Side-chain swaps in a nanobody against an Acorus exonuclease domain protein

The target was a 3'-5' exonuclease domain-containing protein from Acorus.

Target sequence: MTDPSRITIERLSDYTFTVQFFNDAHITTTVTTTDDVVTEWVNHVFFIQQCHGSRLIVGLDIDWRPKINGHQDKSVAMFKLCVGDLCLVFRFLPHRNLPNALFNLLSSRQFIFVGVWNNGDYEELFLNYQIRMLNAYDLRMVAVEKSGRGEMLGMLLTGLAREVLGREVEKPRGLRHAMWEHMSLNVEQIMYACVDAFLVLQIGRQLL

Starting nanobody, numbered sequentially rather than by an antibody scheme: EVQLVESGGGLVQAGGSLRLSCVASGITISRNLLAWYRQPPGNERDWVATIYKDLIGYADSVKGRFTVSRDNAKNTLYLQMNSLEPEDTATYYCWDNNNYIWGQGTLVTVSS

Predicted structure:
């Protein structure tokens, strides 16, 4: 009997991994700091969307850098995106221009973005990167609207996964916001970065 | 200055063929996601075909009749249109998804 909450990861190449979540979910995950790799990933996603003919739902999970010494602009440490069975984990250096391909994806009305976002995340994306997501939904707000259960506004991603998908996902203790503190991600960090974006996507697909 | 310029449109009888060209200048399109769209008179712009590397997709209405291709040495995107039907009458546009740029369009009229 297979444990449906079991998560495994296998490296395929220097920047590509397969993450298996549940018995049937095989997610091809690209992990990079390189603009060209992001551009190629995004071009594949646009190709899929154009052949699909309707808007695609994208799970978007953003890790923001904590401010240090109180004088730094707020910046993204990592963009995590999931479309279908494709995931991008893009570690983003501070004070860089966003790759044009990623800007175009995030600004495109051909996609619907779902996530669990802090207050002001939309405003910070605009202020720091000039991104306006035209079709974006906070999954907690959608969950309240669909269920009438106001307490869902306070849920974390794992709580939403339990309530909406019936899925239990446990993360190792200490695998918290430390990802932006390291120069590179270890395999476990990559695995849970992918799981976060995938869960966001699956919850969004269920609720929308 | 970055431009996409379509050519090859015109009047053709049903059953005929045309080849459209889209020449890019000021950018290199060899690694870009490129597409053809068309806008029938009084209608919205419809997707026709997309090419990215060796991946090619077609709208159902043109499969088997239209072929998209690219010549990287000439920085040019092509659309070969065979077995044309009056319903193919439209202004045809090329699109570079990476640079968010449309061409000016070339009119194709298919007479019955």
């Amino acid at each position: 009997m297979t444990d449906p909450s079991r998560i495994t990861i296998e490296r395929l190449s220097d920047y590509t991994f397969t993450v298996q979540f549940f018995n049937d979910a095989h997610i091809t995950t690209t992990v990079t700091t390189t603009d060209d790799v992001v551009t190629e990933w995004v071009n594949h996603v646009f190709f899929i969307q154009q052949c699909h003919g309707s808007r695609l739902i994208v799970g978007l999970d953003i890790d923001w850098r904590p401010k240090i010494n109180g004088h730094q602009d707020k910046s993204v440490a990592m963009f995590k995106l999931c479309v279908g069975d494709l995931c991008l984990v893009f570690r983003f250096l501070p004070h860089r221009n966003l790759p044009n391909a990623l800007f175009n994806l995030l600004s495109s009305r051909q996609f619907i973005f779902v996530g669990v976002w802090n207050n002001g995340d939309y405003e910070e994306l605009f202020l720091n990167y000039q991104i306006r997501m035209l079709n974006a939904y906070d999954l907690r707000m959608v969950a309240v609207e669909k269920s009438g259960r106001g307490e869902m506004l306070g849920m974390l991603l794992t709580g939403l996964a339990r309530e909406v998908l019936g899925r239990e996902v446990e993360k190792p203790r200490g695998l918290r916001h430390a990802m932006w503190e390291h120069m590179s991600l270890n395999v476990e960090q990559i695995m849970y970065a992918c799981v976060d974006a995938f869960l966001v996507l699956q919850i969004g697909r269920q609720l929308l | 200055e970055v431009q996409l310029v379509e050519s090859g449109g015109g009047l053709v009888q049903a059953g005929g063929s045309l080849r459209l060209s889209c020449v890019a200048s000021g950018i290199t399109i060899s690694r870009n996601l490129l597409a053809w769209y068309r806008q029938p008179p009084g209608n919205e712009r419809d997707w026709v075909a997309t090419i990215y590397k060796d991946l090619i997709g077609y709208a159902d209405s043109v499969k088997g009749r239209f072929t998209v291709s690219r010549d990287n040495a000439k920085n040019t995107l092509y659309l070969q249109m065979n077995s044309l039907e009056p319903e193919d009458t439209a202004t045809y546009y090329c699109w570079d998804n990476n640079n968010y740029i449309w061409g000016q369009g070339t009119l194709v009229t298919v007479s019955s």

All structures here were computed rather than measured, so every effect on binding is a prediction.

The first trial swapped Tyr52 to Asn in the binder's CDR2, and the modelled interaction got stronger. Tyrosine had rested against target Asn43 and His44. Asparagine kept the Asn43 contact and traded His44 for Phe47, while the backbone of binder Arg31 gained a hydrogen bond to target Asn43. The smaller polar side chain may have let the loops sit more comfortably against this helix. This variant became the parent.

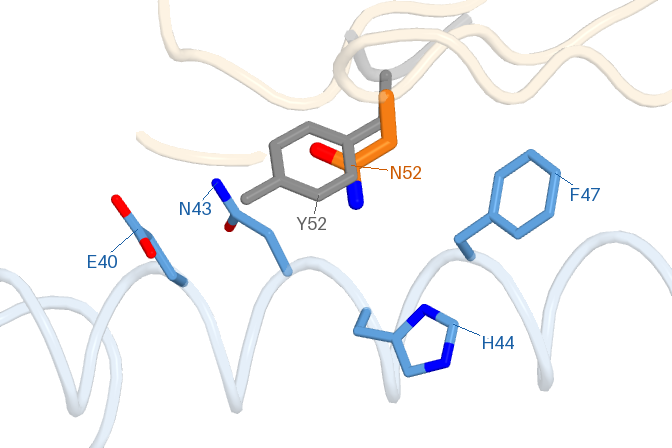
Binder Tyr52 to Asn, with the old side chain in gray, the new one in orange, and target Glu40, Asn43, His44 and Phe47 in blue. The close-ups each come from a single predicted structure, whose polar contacts are dashed; the description keeps to bonds found in a majority of the models.

Asn97 to Gln, in CDR3, left predicted binding about the same. Both amides lay against target Phe46, so the extra methylene found no new partner. The backbone hydrogen bond from binder Arg31 to target Asn43 disappeared at little apparent net cost. The parent kept Asn97.

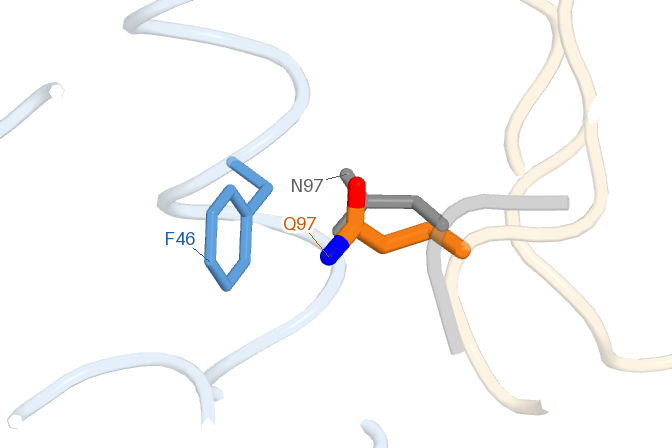
Binder Asn97 to Gln beside target Phe46.

Next door in CDR3, Asn98 to Tyr was predicted to destabilize the complex severely. Asn98 had hydrogen-bonded to target Asn43 and, through its backbone, to target Asn104. The tyrosine variant could not be placed reliably on the target, so it offered no contacts to compare. A bulky ring was plausibly a poor substitute for a short amide at this polar junction, and the swap was dropped.

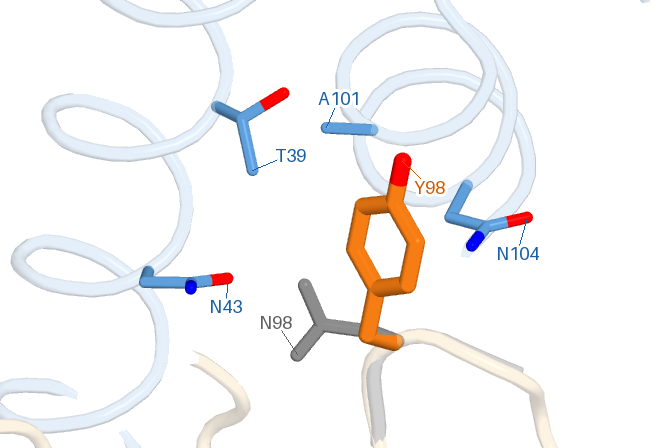
Binder Asn98 to Tyr, overlaid on the parent's pose, with target Thr39, Asn43, Ala101 and Asn104.

The modelled interaction got weaker with Leu33 to Phe in CDR1. Leucine had touched target Asn43, Phe46 and Phe47. The ring kept these partners and reached target Gln50, and binder Asn97 gained a hydrogen bond to target Asn43. However, binder Arg31 lost its salt bridge to target Glu40 and its backbone bond to target Asn43, and binder Asn52 also came away from Asn43. The added bulk seemed to be accommodated at its neighbours' expense, and Leu33 stayed.

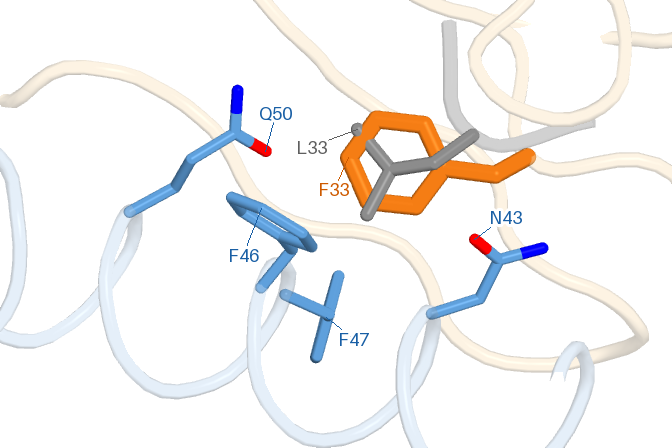
Binder Leu33 to Phe among target Asn43, Phe46, Phe47 and Gln50.

Arg31 to Leu, also in CDR1, was predicted to improve binding. It removed the salt bridge to target Glu40, preserved the backbone hydrogen bond to target Asn43 and added nothing new, so the contacts did not explain the gain. One possibility was that the salt bridge had barely repaid the cost of ordering and desolvating a long, charged side chain. Leu31 joined Asn52 in the parent.

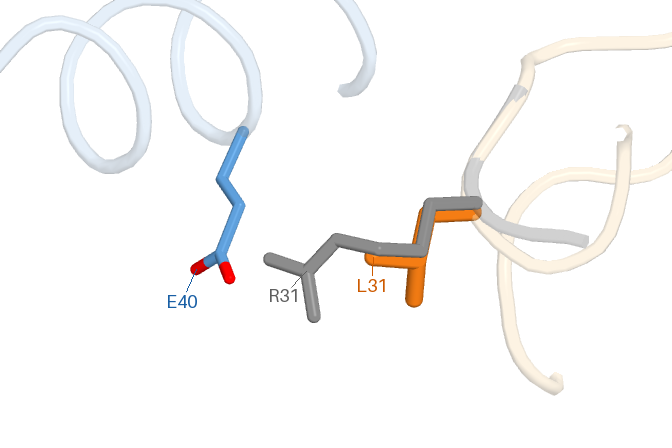
Binder Arg31 to Leu near target Glu40.

The next trial, Tyr100 to Leu in CDR3, was predicted to stabilize the complex. Either side chain leaned on target Asn104, which suggested that this contact needed neither the ring nor its hydroxyl. Leucine may simply have fitted more easily, although the unchanged partner left the reason open. The parent now carried Leu31, Asn52 and Leu100.

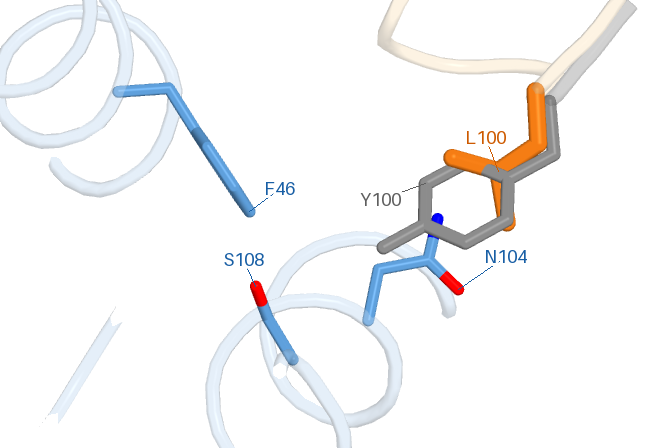
Binder Tyr100 to Leu with target Phe46, Asn104 and Ser108.

With Asn98 to Thr in CDR3, the modelled interaction got much weaker. Threonine still hydrogen-bonded to target Asn43, but the backbone bond to target Asn104 was gone. Target Gln50 also lost a hydrogen bond that binder Asn97 made in the parent, and gained one from binder Tyr37 in the framework. Branching close to the backbone may have distorted the loop. Together with the tyrosine result, this suggested that asparagine's shape mattered as well as its polarity. Asn98 was retained.

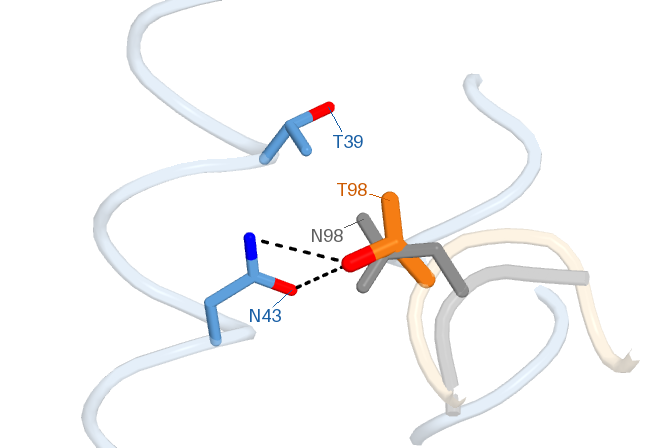
Binder Asn98 to Thr beside target Thr39 and Asn43.

Gly57 to Ser, in CDR2, was predicted to impair binding greatly. Glycine had only grazed target Phe47 and Cys51, whereas serine pressed against Phe47. At the same time, the binder's framework Trp47 lost contact with target Cys51, and binder Thr50 and Asn97 both lost their hydrogen bonds to target Gln50. Even a small side chain here appeared to act as a wedge between the surfaces. The parent was unchanged.

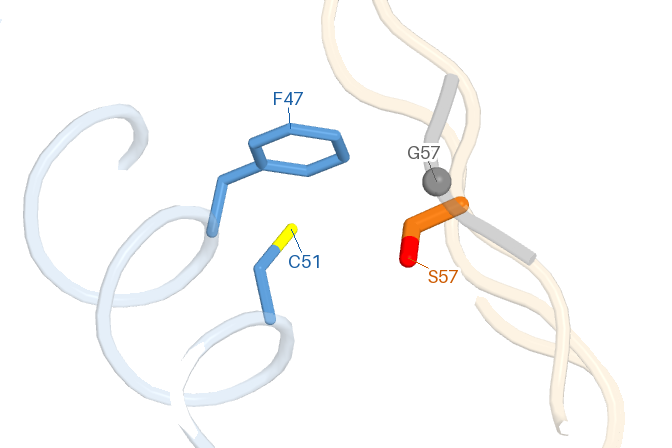
Binder Gly57 to Ser with target Phe47 and Cys51.

Swapping Asn52 to Arg in CDR2 was predicted to destabilize the complex sharply. Asparagine had nestled against target Asn43 and Phe47, but the arginine variant gave no dependable binding arrangement. Size alone seemed an incomplete explanation, since the starting design had accommodated tyrosine. A long, positively charged chain may have been hard to house against these uncharged residues. Asn52 stayed.

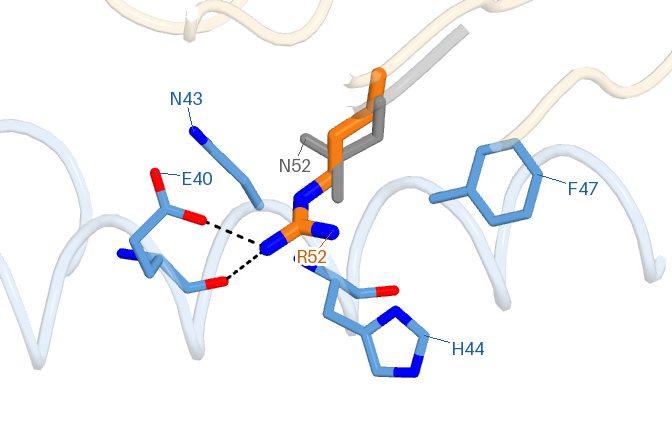
Binder Asn52 to Arg with target Glu40, Asn43, His44 and Phe47.

Leu33 to Glu in CDR1 made the modelled interaction far weaker. The nanobody adopted a different pose, in which position 33 had left target Asn43, Phe46 and Phe47. The glutamate instead formed a salt bridge with target Arg140 while lying close to the like charge of target Asp138. Burying a carboxylate against the two phenylalanines was probably too costly, and the new ion pair did not appear to compensate. The swap was discarded.

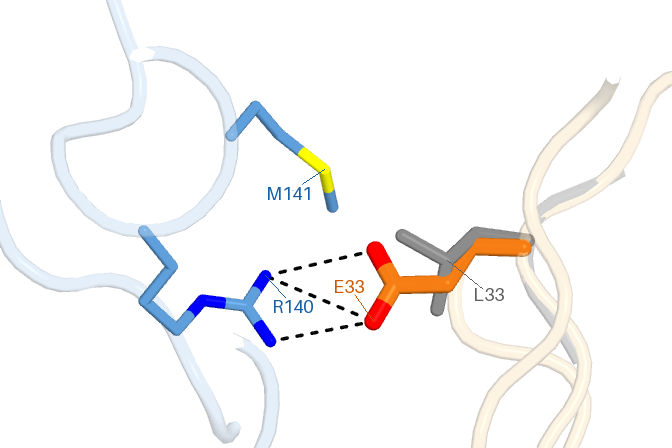
Binder Leu33 to Glu, with the parent overlaid on the variant's pose, near target Arg140 and Met141.

Back in CDR2, Gly57 to Leu was predicted to impair binding severely. Where glycine had allowed a glancing approach to target Phe47 and Cys51, leucine left the nanobody's placement uncertain. As with serine, the likely reading was that this position had no room for a side chain, even a hydrophobic one that might otherwise suit a phenylalanine. The parent kept Gly57.

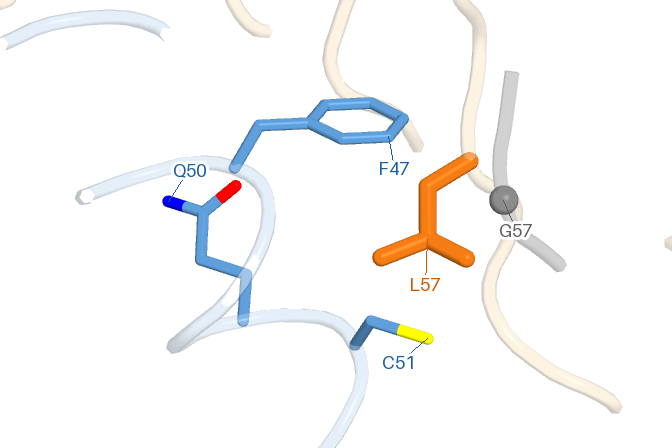
Binder Gly57 to Leu with target Phe47, Gln50 and Cys51.

The modelled interaction got much weaker after the CDR2 swap of Asn52 to Lys. No trustworthy pose emerged to show what replaced asparagine's contacts with target Asn43 and Phe47. Lysine thus echoed arginine, supporting the inference that long cationic side chains did not suit this site, even with target Glu40 nearby. It was not carried forward.

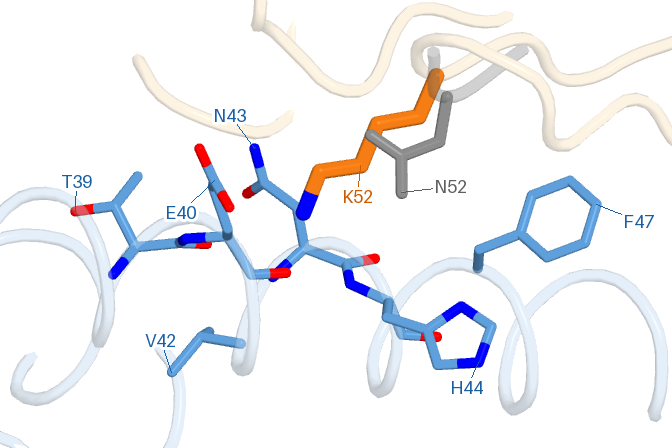
Binder Asn52 to Lys, overlaid on the parent's pose, with target residues including Glu40, Asn43, His44 and Phe47.

Thr50 to Pro, in the binder's CDR2, was predicted to destabilize the complex. Threonine had both touched target Phe47 and hydrogen-bonded to target Gln50. Proline kept the Phe47 contact and added target Cys51, but had no hydroxyl to offer Gln50. The missing bond, perhaps with proline's constraint on the backbone, seemed to outweigh the extra nonpolar contact. Thr50 remained.

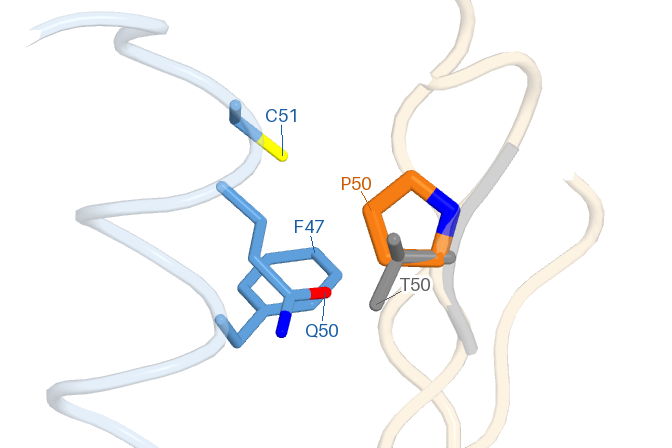
Binder Thr50 to Pro beside target Phe47, Gln50 and Cys51.

Asn52 to Ala in CDR2 was predicted to impair binding. Alanine only brushed target Asn43 and no longer reached target Phe47. Elsewhere, binder Leu31 settled against target Asp36 and Glu40, and target Gln50 exchanged its hydrogen bonds with binder Thr50 and Asn97 for one with binder Tyr37. A methyl group was apparently too small to maintain the parent's arrangement, so asparagine was kept.

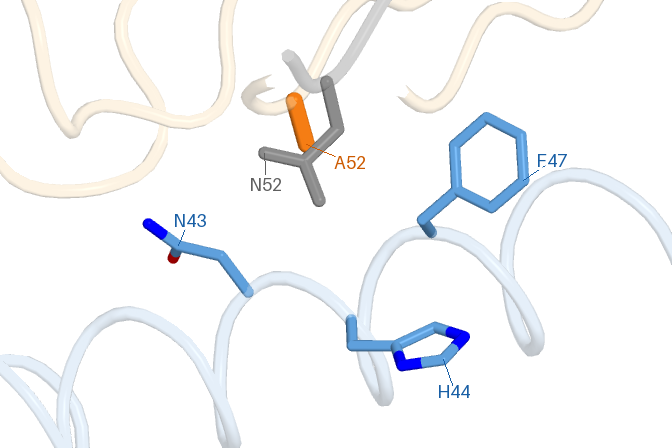
Binder Asn52 to Ala with target Asn43, His44 and Phe47.

Further along CDR2, Leu55 to Phe weakened the modelled interaction greatly. Both side chains lay against target Phe47, and binder Lys53 even gained a contact with target Glu40. The contacts did not account for so large a loss, though a rigid ring may have matched the surface less well than leucine. The parent retained Leu55.

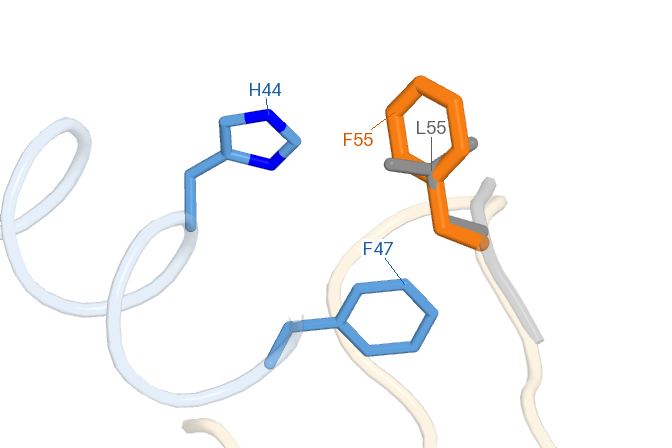
Binder Leu55 to Phe near target His44 and Phe47.

Predicted binding was essentially unchanged by Leu33 to Val in CDR1. The shorter side chain still met target Asn43 but gave up target Phe46 and Phe47, while binder Thr50 gained packing against target Gln50. Direct contact with the rings therefore seemed dispensable at position 33, provided the residue stayed compact and nonpolar. With no advantage to valine, Leu33 stayed.

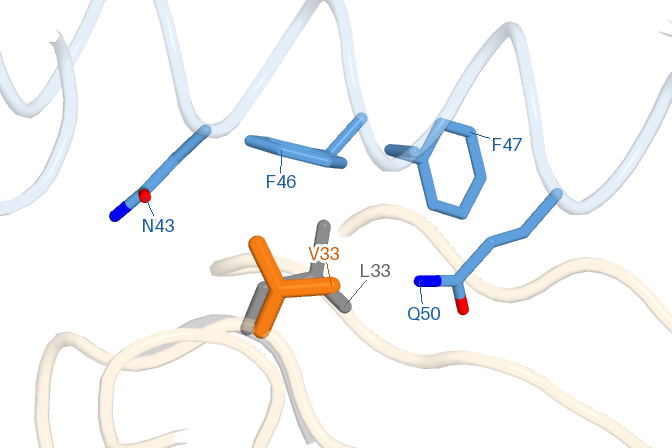
Binder Leu33 to Val among target Asn43, Phe46, Phe47 and Gln50.

The best design overall combined Tyr52 to Asn, Arg31 to Leu and Tyr100 to Leu. It was predicted to bind far better than the starting nanobody, and its interface was modelled with confidence.

Final nanobody: EVQLVESGGGLVQAGGSLRLSCVASGITISLNLLAWYRQPPGNERDWVATINKDLIGYADSVKGRFTVSRDNAKNTLYLQMNSLEPEDTATYYCWDNNNLIWGQGTLVTVSS

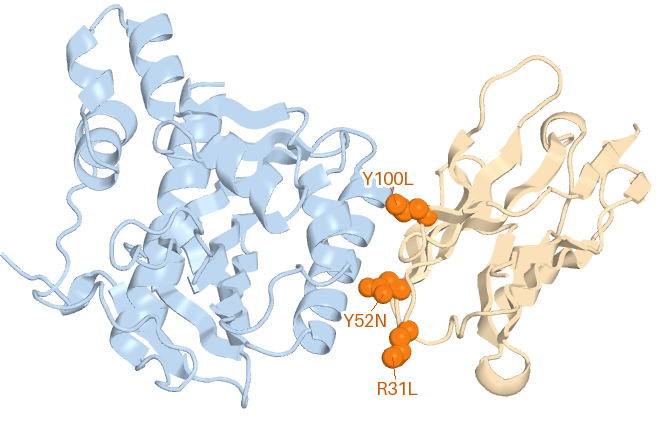
The whole final complex, with the target in pale blue, the binder in pale orange and the side chains that differ from the start as orange spheres.

The predictions favored a binder that fitted closely against the target's helical face at Asn43, Phe46, Phe47, Gln50 and Cys51, and reached across to target Asn104. Binder Leu33, Thr50, Asn52 and Leu55 gathered around target Phe47, binder Leu33 and Asn97 covered target Phe46, and binder Trp47 met target Cys51. Hydrogen bonds framed this nonpolar patch: binder Thr50 and Asn97 bonded to target Gln50, binder Asn98 and the Leu31 backbone to target Asn43, and the Asn98 backbone to target Asn104.

On the binder, the models preferred modestly sized, uncharged side chains: leucine at 31, 55 and 100, leucine or valine at 33, threonine at 50, asparagine at 52 and 98, and either amide at 97, with glycine leaving room at 57. They disfavored aromatic rings at 33, 55 and 98, a negative charge at 33, long positive side chains or alanine at 52, proline at 50, threonine at 98, and both side chains tried at 57. Extra contacts alone were a poor guide, since several swaps that added them also disturbed the hydrogen bonds to target Asn43 or Gln50 and were predicted to impair binding.